# Varying a minibinder against a DUF3088 family protein

The surface covered by this binder consisted mostly of loops, with acidic and basic side chains lying close to a few hydrophobic ones. It belonged to a bacterial protein of the DUF3088 family.

Target sequence: MAKDILFTLAAGFTRDLQGPLYCPECAITEGLLHYHPELRERLDVRTIDFKRPRPEIVALLGETNQDCPCLIVAEPAKADGLPVSTFEDKTFINDHKAIIEYLARNYGTSRPAHD

The starting design was a helical minibinder of 72 residues: QISPEELQYYYAAYYYLNNPRDFAALIAAPGAYGAYYRYQYRRYRYLRRRYGERELRRRIREYVRRGLLKRY

Every structure and binding outcome described here was computed rather than measured. Each mutant was made from the best design so far, called the template, and compared with it.

## Tyrosine 11 to lysine

Versus the template, the tyrosine 11 to lysine mutant was predicted to be a far stronger binder. In the binder's first helix, Tyr11 had rested against target Thr64 and Asp67, hydrogen bonding to the latter. Lysine stayed against Thr64, hydrogen bonded to its backbone and formed a salt bridge with Asp67. A flexible, positive side chain probably suited this acidic spot better than a neutral ring. This mutant became the template.

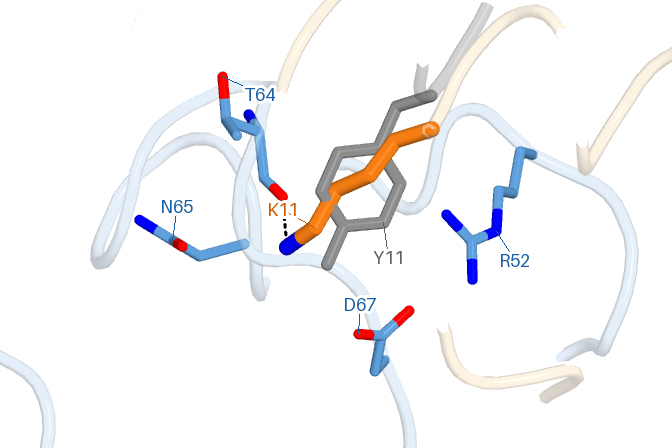
Tyrosine 11 (gray) to lysine (orange), with target Arg52, Thr64, Asn65 and Asp67 in blue. These views use one predicted model apiece and draw its polar contacts as dashes; a bond that most other predictions lack is treated as absent in the text.

## Glutamine 8 to serine, tyrosine 72 to aspartate

The complex bearing glutamine 8 to serine and tyrosine 72 to aspartate was modelled as looser than the template's. Binder Ser8 still touched target Thr64 but lost glutamine's hydrogen bond. The binder's last residue, Tyr72, had nestled against target Leu9, Phe13, Cys23 and Pro24. Aspartate gave up that hydrophobic patch, pairing with target Arg54 but also approaching the negative Asp67, probably a poor exchange.

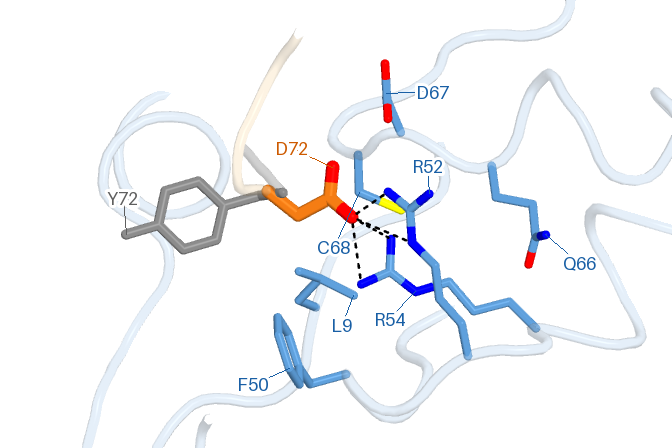
Tyrosine 72 to aspartate, with target residues including Leu9, Arg54 and Asp67.

## Leucine 26 to isoleucine, tyrosine 33 to alanine, tyrosine 39 to arginine

With leucine 26 to isoleucine, tyrosine 33 to alanine and tyrosine 39 to arginine, the binder was expected to bind more avidly. In its third helix, Arg39 formed a salt bridge with target Glu63, which tyrosine had only grazed. The other changes gave up packing against target Lys51 and Pro53. The new charge pair may have outweighed those losses, though the effects were not separated. All three changes were carried forward.

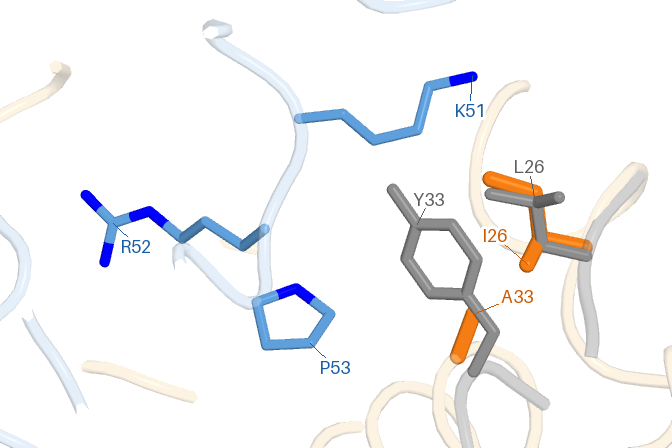
Tyrosine 33 to alanine and leucine 26 to isoleucine, with target Lys51, Arg52 and Pro53.

## Arginine 39 to histidine, lysine 70 to histidine, tyrosine 72 to tryptophan

Changing arginine 39 and lysine 70 to histidine and tyrosine 72 to tryptophan gave a weaker predicted binder than the template. Binder His39 lost the bridge to target Glu63, while His70 added a hydrogen bond to target Asn94. Binder Trp72 still covered much of the hydrophobic patch, but lost target Leu9 and a backbone hydrogen bond with Cys68. Salt bridges from binder Lys11 and Arg43 also vanished, leaving several possible causes.

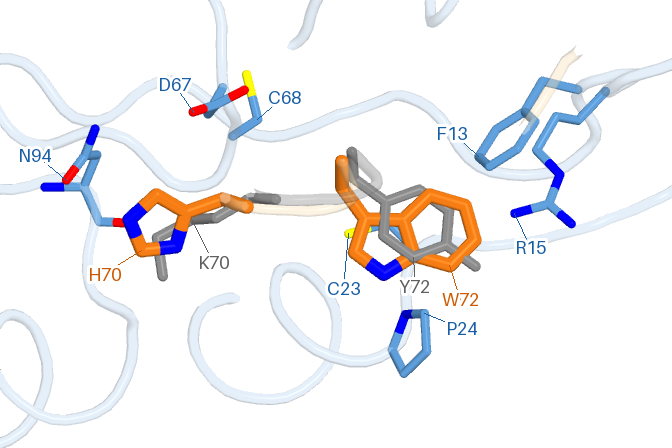
Tyrosine 72 to tryptophan and lysine 70 to histidine, with target residues including Phe13, Cys68 and Asn94.

## Glutamine 40 to aspartate

The complex carrying glutamine 40 to aspartate was computed to be far looser. Gln40, in the binder's third helix, had only brushed target Glu63, and aspartate made no lasting contact. However, binder Lys11 and Arg43 lost their salt bridges to target Asp67 and Glu63. An extra negative charge beside this acidic stretch may have unsettled the neighbouring pairs.

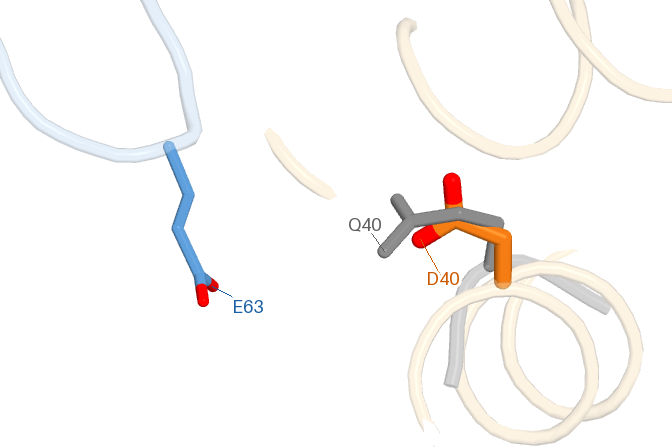
Glutamine 40 to aspartate, with target Glu63.

## Lysine 11 to tyrosine, tyrosine 37 to arginine

With lysine 11 to tyrosine and tyrosine 37 to arginine, the binder was predicted to bind far less avidly. Binder Tyr11 leaned on target Arg52, abandoning Thr64 and Asp67. Binder Arg37 preserved a hydrogen bond to the backbone of target Arg52 and added contact with Pro53. Since Lys11 had helped so much alone, its removal was the likelier cause.

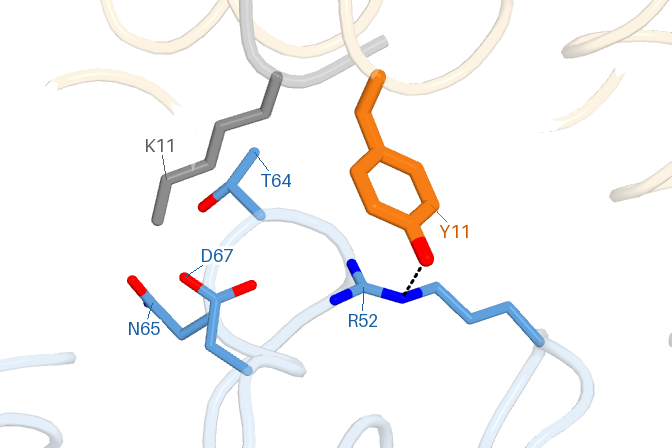
Lysine 11 to tyrosine, with target Arg52, Thr64, Asn65 and Asp67.

## Arginine 21 to tryptophan, lysine 70 to glycine

Against the template, the mutant with arginine 21 to tryptophan and lysine 70 to glycine was modelled as a much weaker binder. In the binder's second helix, Trp21 stayed against target Asp16 and Leu17 but lacked arginine's salt bridge to Asp16. In the binder's tail, Gly70 lost contact with target Asp67 and Asn94, and may also have made the chain floppier.

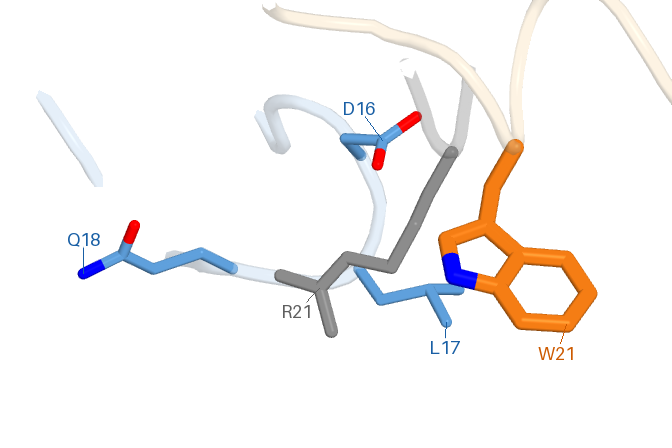
Arginine 21 to tryptophan, with target Asp16, Leu17 and Gln18.

## Lysine 70 to asparagine, tyrosine 72 to methionine

The complex with lysine 70 to asparagine and tyrosine 72 to methionine was expected to be much looser. Binder Asn70 let go of target Asp67 and Asn94. Binder Met72 reached target Phe13, Cys23 and Phe50, but lost Leu9, Pro24 and the backbone bond to Cys68. A flexible chain may have fitted this patch less well than a flat ring.

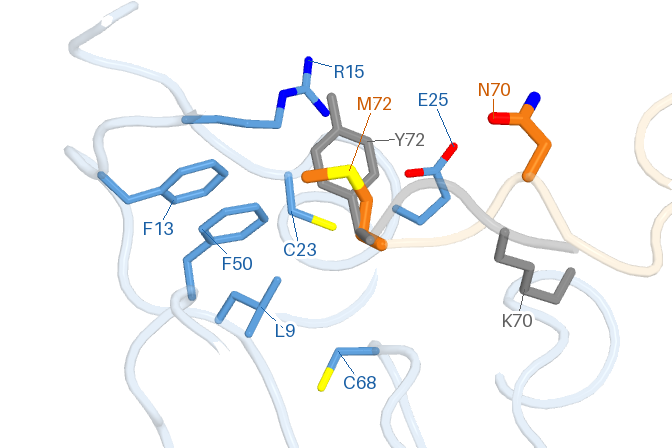
Tyrosine 72 to methionine and lysine 70 to asparagine, with target residues including Phe13, Cys23 and Phe50.

## Arginine 39 to phenylalanine

With arginine 39 to phenylalanine, the binder was computed to hold the target far less tightly. The salt bridge to target Glu63 disappeared, and the ring found no stable partner. Hydrogen bonds from binder Gln8 and Tyr36 went too. Made alone, this change supported the idea that Arg39 had contributed to the earlier triple mutant's gain.

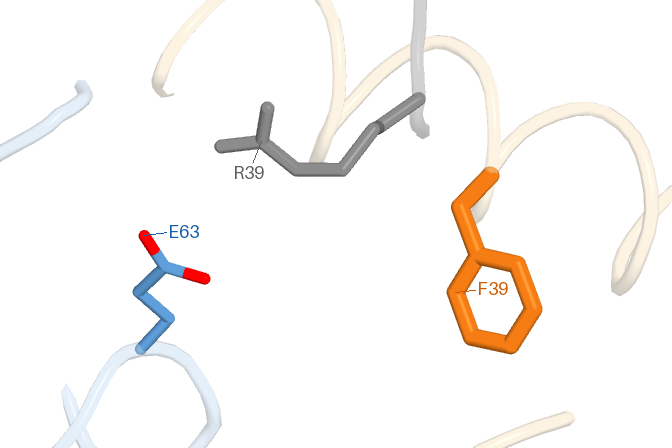
Arginine 39 to phenylalanine, with target Glu63.

## Lysine 11 to leucine, lysine 70 to arginine, arginine 71 to glutamate

The mutant combining lysine 11 to leucine, lysine 70 to arginine and arginine 71 to glutamate was predicted to be weaker than the template. Binder Leu11 touched target Thr64 but could not pair with Asp67. Binder Arg70 hydrogen bonded to target Asn94, and binder Glu71 turned a like-charge encounter with target Arg15 into a salt bridge. These gains apparently fell short of replacing Lys11.

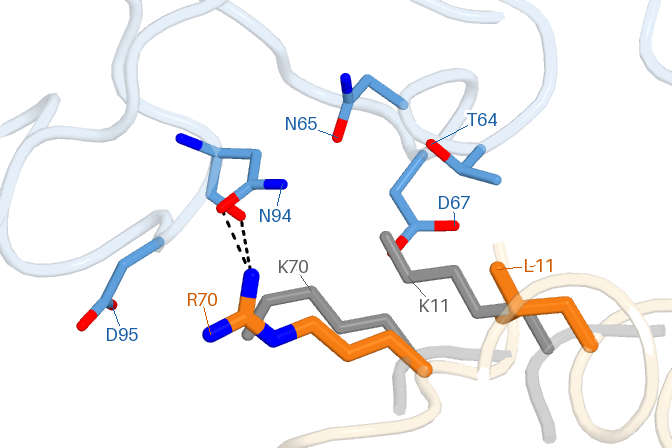
Lysine 70 to arginine and lysine 11 to leucine, with target residues including Thr64, Asp67 and Asn94.

## Arginine 21 to alanine, valine 64 to isoleucine

The complex bearing arginine 21 to alanine and valine 64 to isoleucine was modelled as about as tight as the template's. Binder Ala21 lost the salt bridge to target Asp16, but its backbone still bonded to that residue and it still touched Leu17. Binder position 64, in the fourth helix, stayed out of contact. The bridge therefore seemed dispensable, though the template was kept.

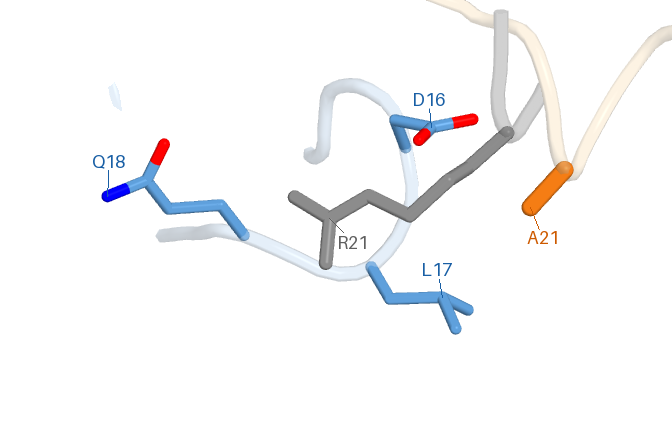
Arginine 21 to alanine, with target Asp16, Leu17 and Gln18.

## Lysine 11 to glutamate, arginine 39 to lysine

With lysine 11 to glutamate and arginine 39 to lysine, the binder was expected to bind far less avidly. Binder Lys39 maintained the bridge to target Glu63, although binder Arg43 lost its own. Binder Glu11 lost target Asp67 and scarcely reached Thr64. Reversing the charge opposite an aspartate was the more plausible cause.

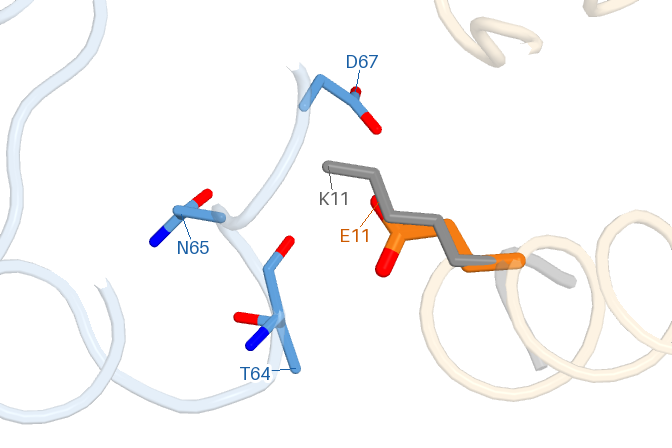
Lysine 11 to glutamate, with target Thr64, Asn65 and Asp67.

## Tyrosine 15 to glutamine

Versus the template, the tyrosine 15 to glutamine mutant was predicted to bind about equally well. Tyr15, in the binder's first helix, had lain against target Arg52 and hydrogen bonded to its backbone, whereas glutamine hardly met it. The contacts did not explain why this loss was tolerated. The change was not kept.

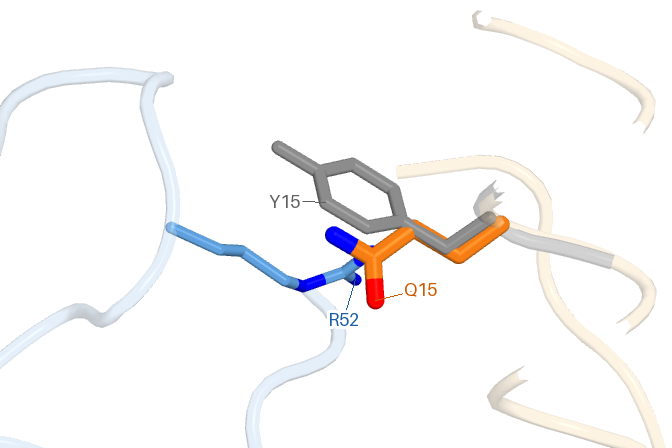
Tyrosine 15 to glutamine, with target Arg52.

## Aspartate 22 to arginine, tyrosine 72 to isoleucine

The complex carrying aspartate 22 to arginine and tyrosine 72 to isoleucine was computed to be far looser. Binder Asp22 had hydrogen bonded to the backbone of target Asp16 and Leu17, despite the nearby like charge. Arginine lost those bonds and settled against target Lys51. Binder Ile72 touched target Cys23 and Phe50 but lost Leu9, Phe13 and Pro24. Either change could have been responsible.

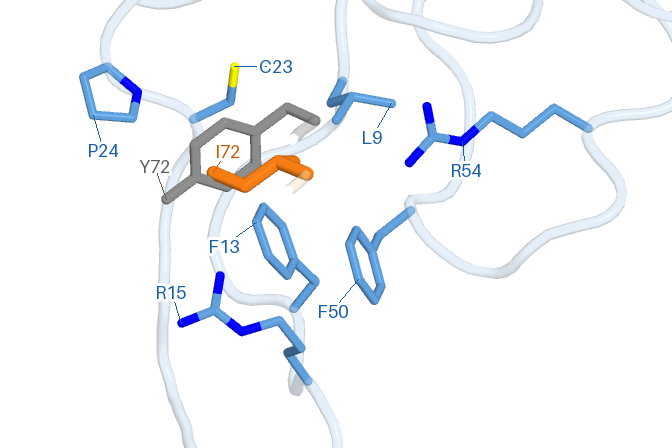
Tyrosine 72 to isoleucine, with target residues including Leu9, Phe13, Cys23 and Phe50.

## Arginine 43 to glutamate, tyrosine 72 to phenylalanine

With arginine 43 to glutamate and tyrosine 72 to phenylalanine, predicted binding weakened. Binder Phe72 retained the hydrophobic packing but lost hydrogen bonds to target Arg15 and Cys68. Binder Glu43 could not pair with target Glu63, and binder Lys11 lost its bridge as well. Added negative charge on the third helix may again have hurt.

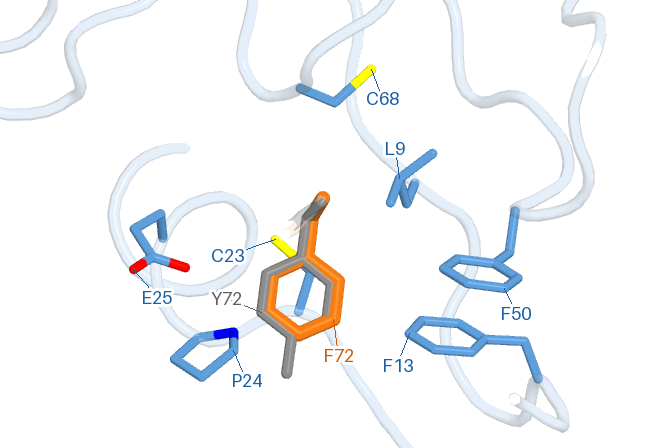
Tyrosine 72 to phenylalanine, with target residues including Leu9, Phe13, Pro24 and Cys68.

## Asparagine 18 to glutamine, alanine 33 to tyrosine

The mutant with asparagine 18 to glutamine and alanine 33 to tyrosine was modelled as a stronger binder than the template. Binder Asn18 had skimmed target Asp16, and glutamine made similarly faint contact with Arg15 and Asp16. The restored binder Tyr33 lay against target Pro53, which alanine had not reached. Aromatic rings often stack well on proline, but neither change was tested alone. Both were kept.

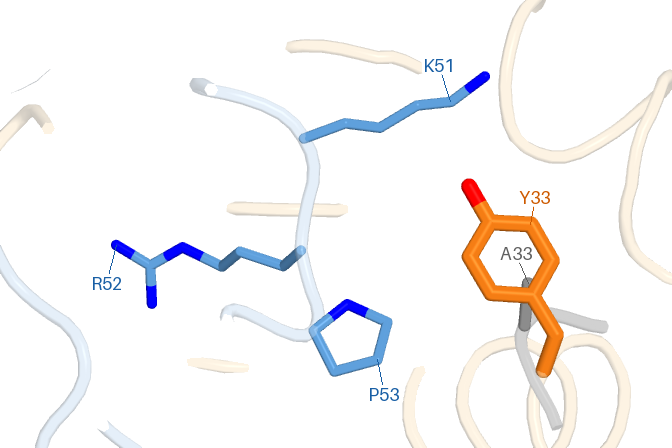
Alanine 33 to tyrosine, with target Lys51, Arg52 and Pro53.

## The final design and what the target wanted

That last mutant was the best overall: QISPEELQYYKAAYYYLQNPRDFAAIIAAPGAYGAYYRRQYRRYRYLRRRYGERELRRRIREYVRRGLLKRY

It differed from the start at Lys11, Gln18, Ile26 and Arg39, and was predicted to bind far better.

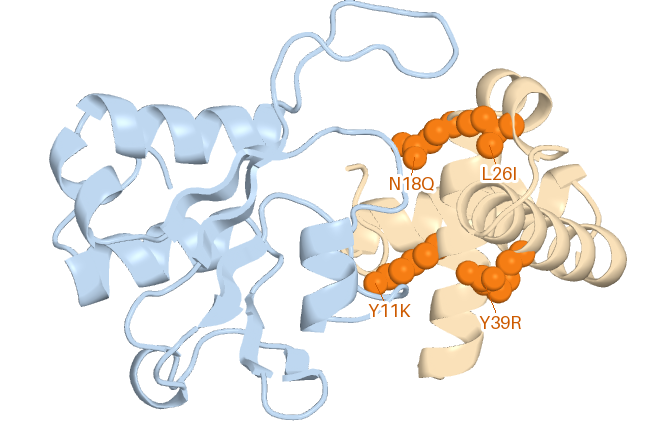
The final complex, with the target pale blue, the binder pale orange and side chains that differ from the start as orange spheres.

The predictions most clearly favored long, positive side chains facing the target's acidic loop: binder Lys11 for target Asp67, and binder Arg39 for target Glu63. Mutants with acidic residues at binder positions 11, 40 or 43, or uncharged ones at 11 or 39, fared worse.

In the binder's tail, the predictions favored Tyr72 on the hydrophobic patch and Lys70 beside target Asp67, Asn94 and Asp95, although replacements there always came with other changes. With the same caution, they favored binder Tyr33 on target Pro53 and binder Asp22 against the backbone of target Asp16. Binder positions 15 and 21 looked more forgiving, accepting glutamine and alanine respectively. The main things to avoid were negative charge near the acidic loop and loss of the terminal tyrosine.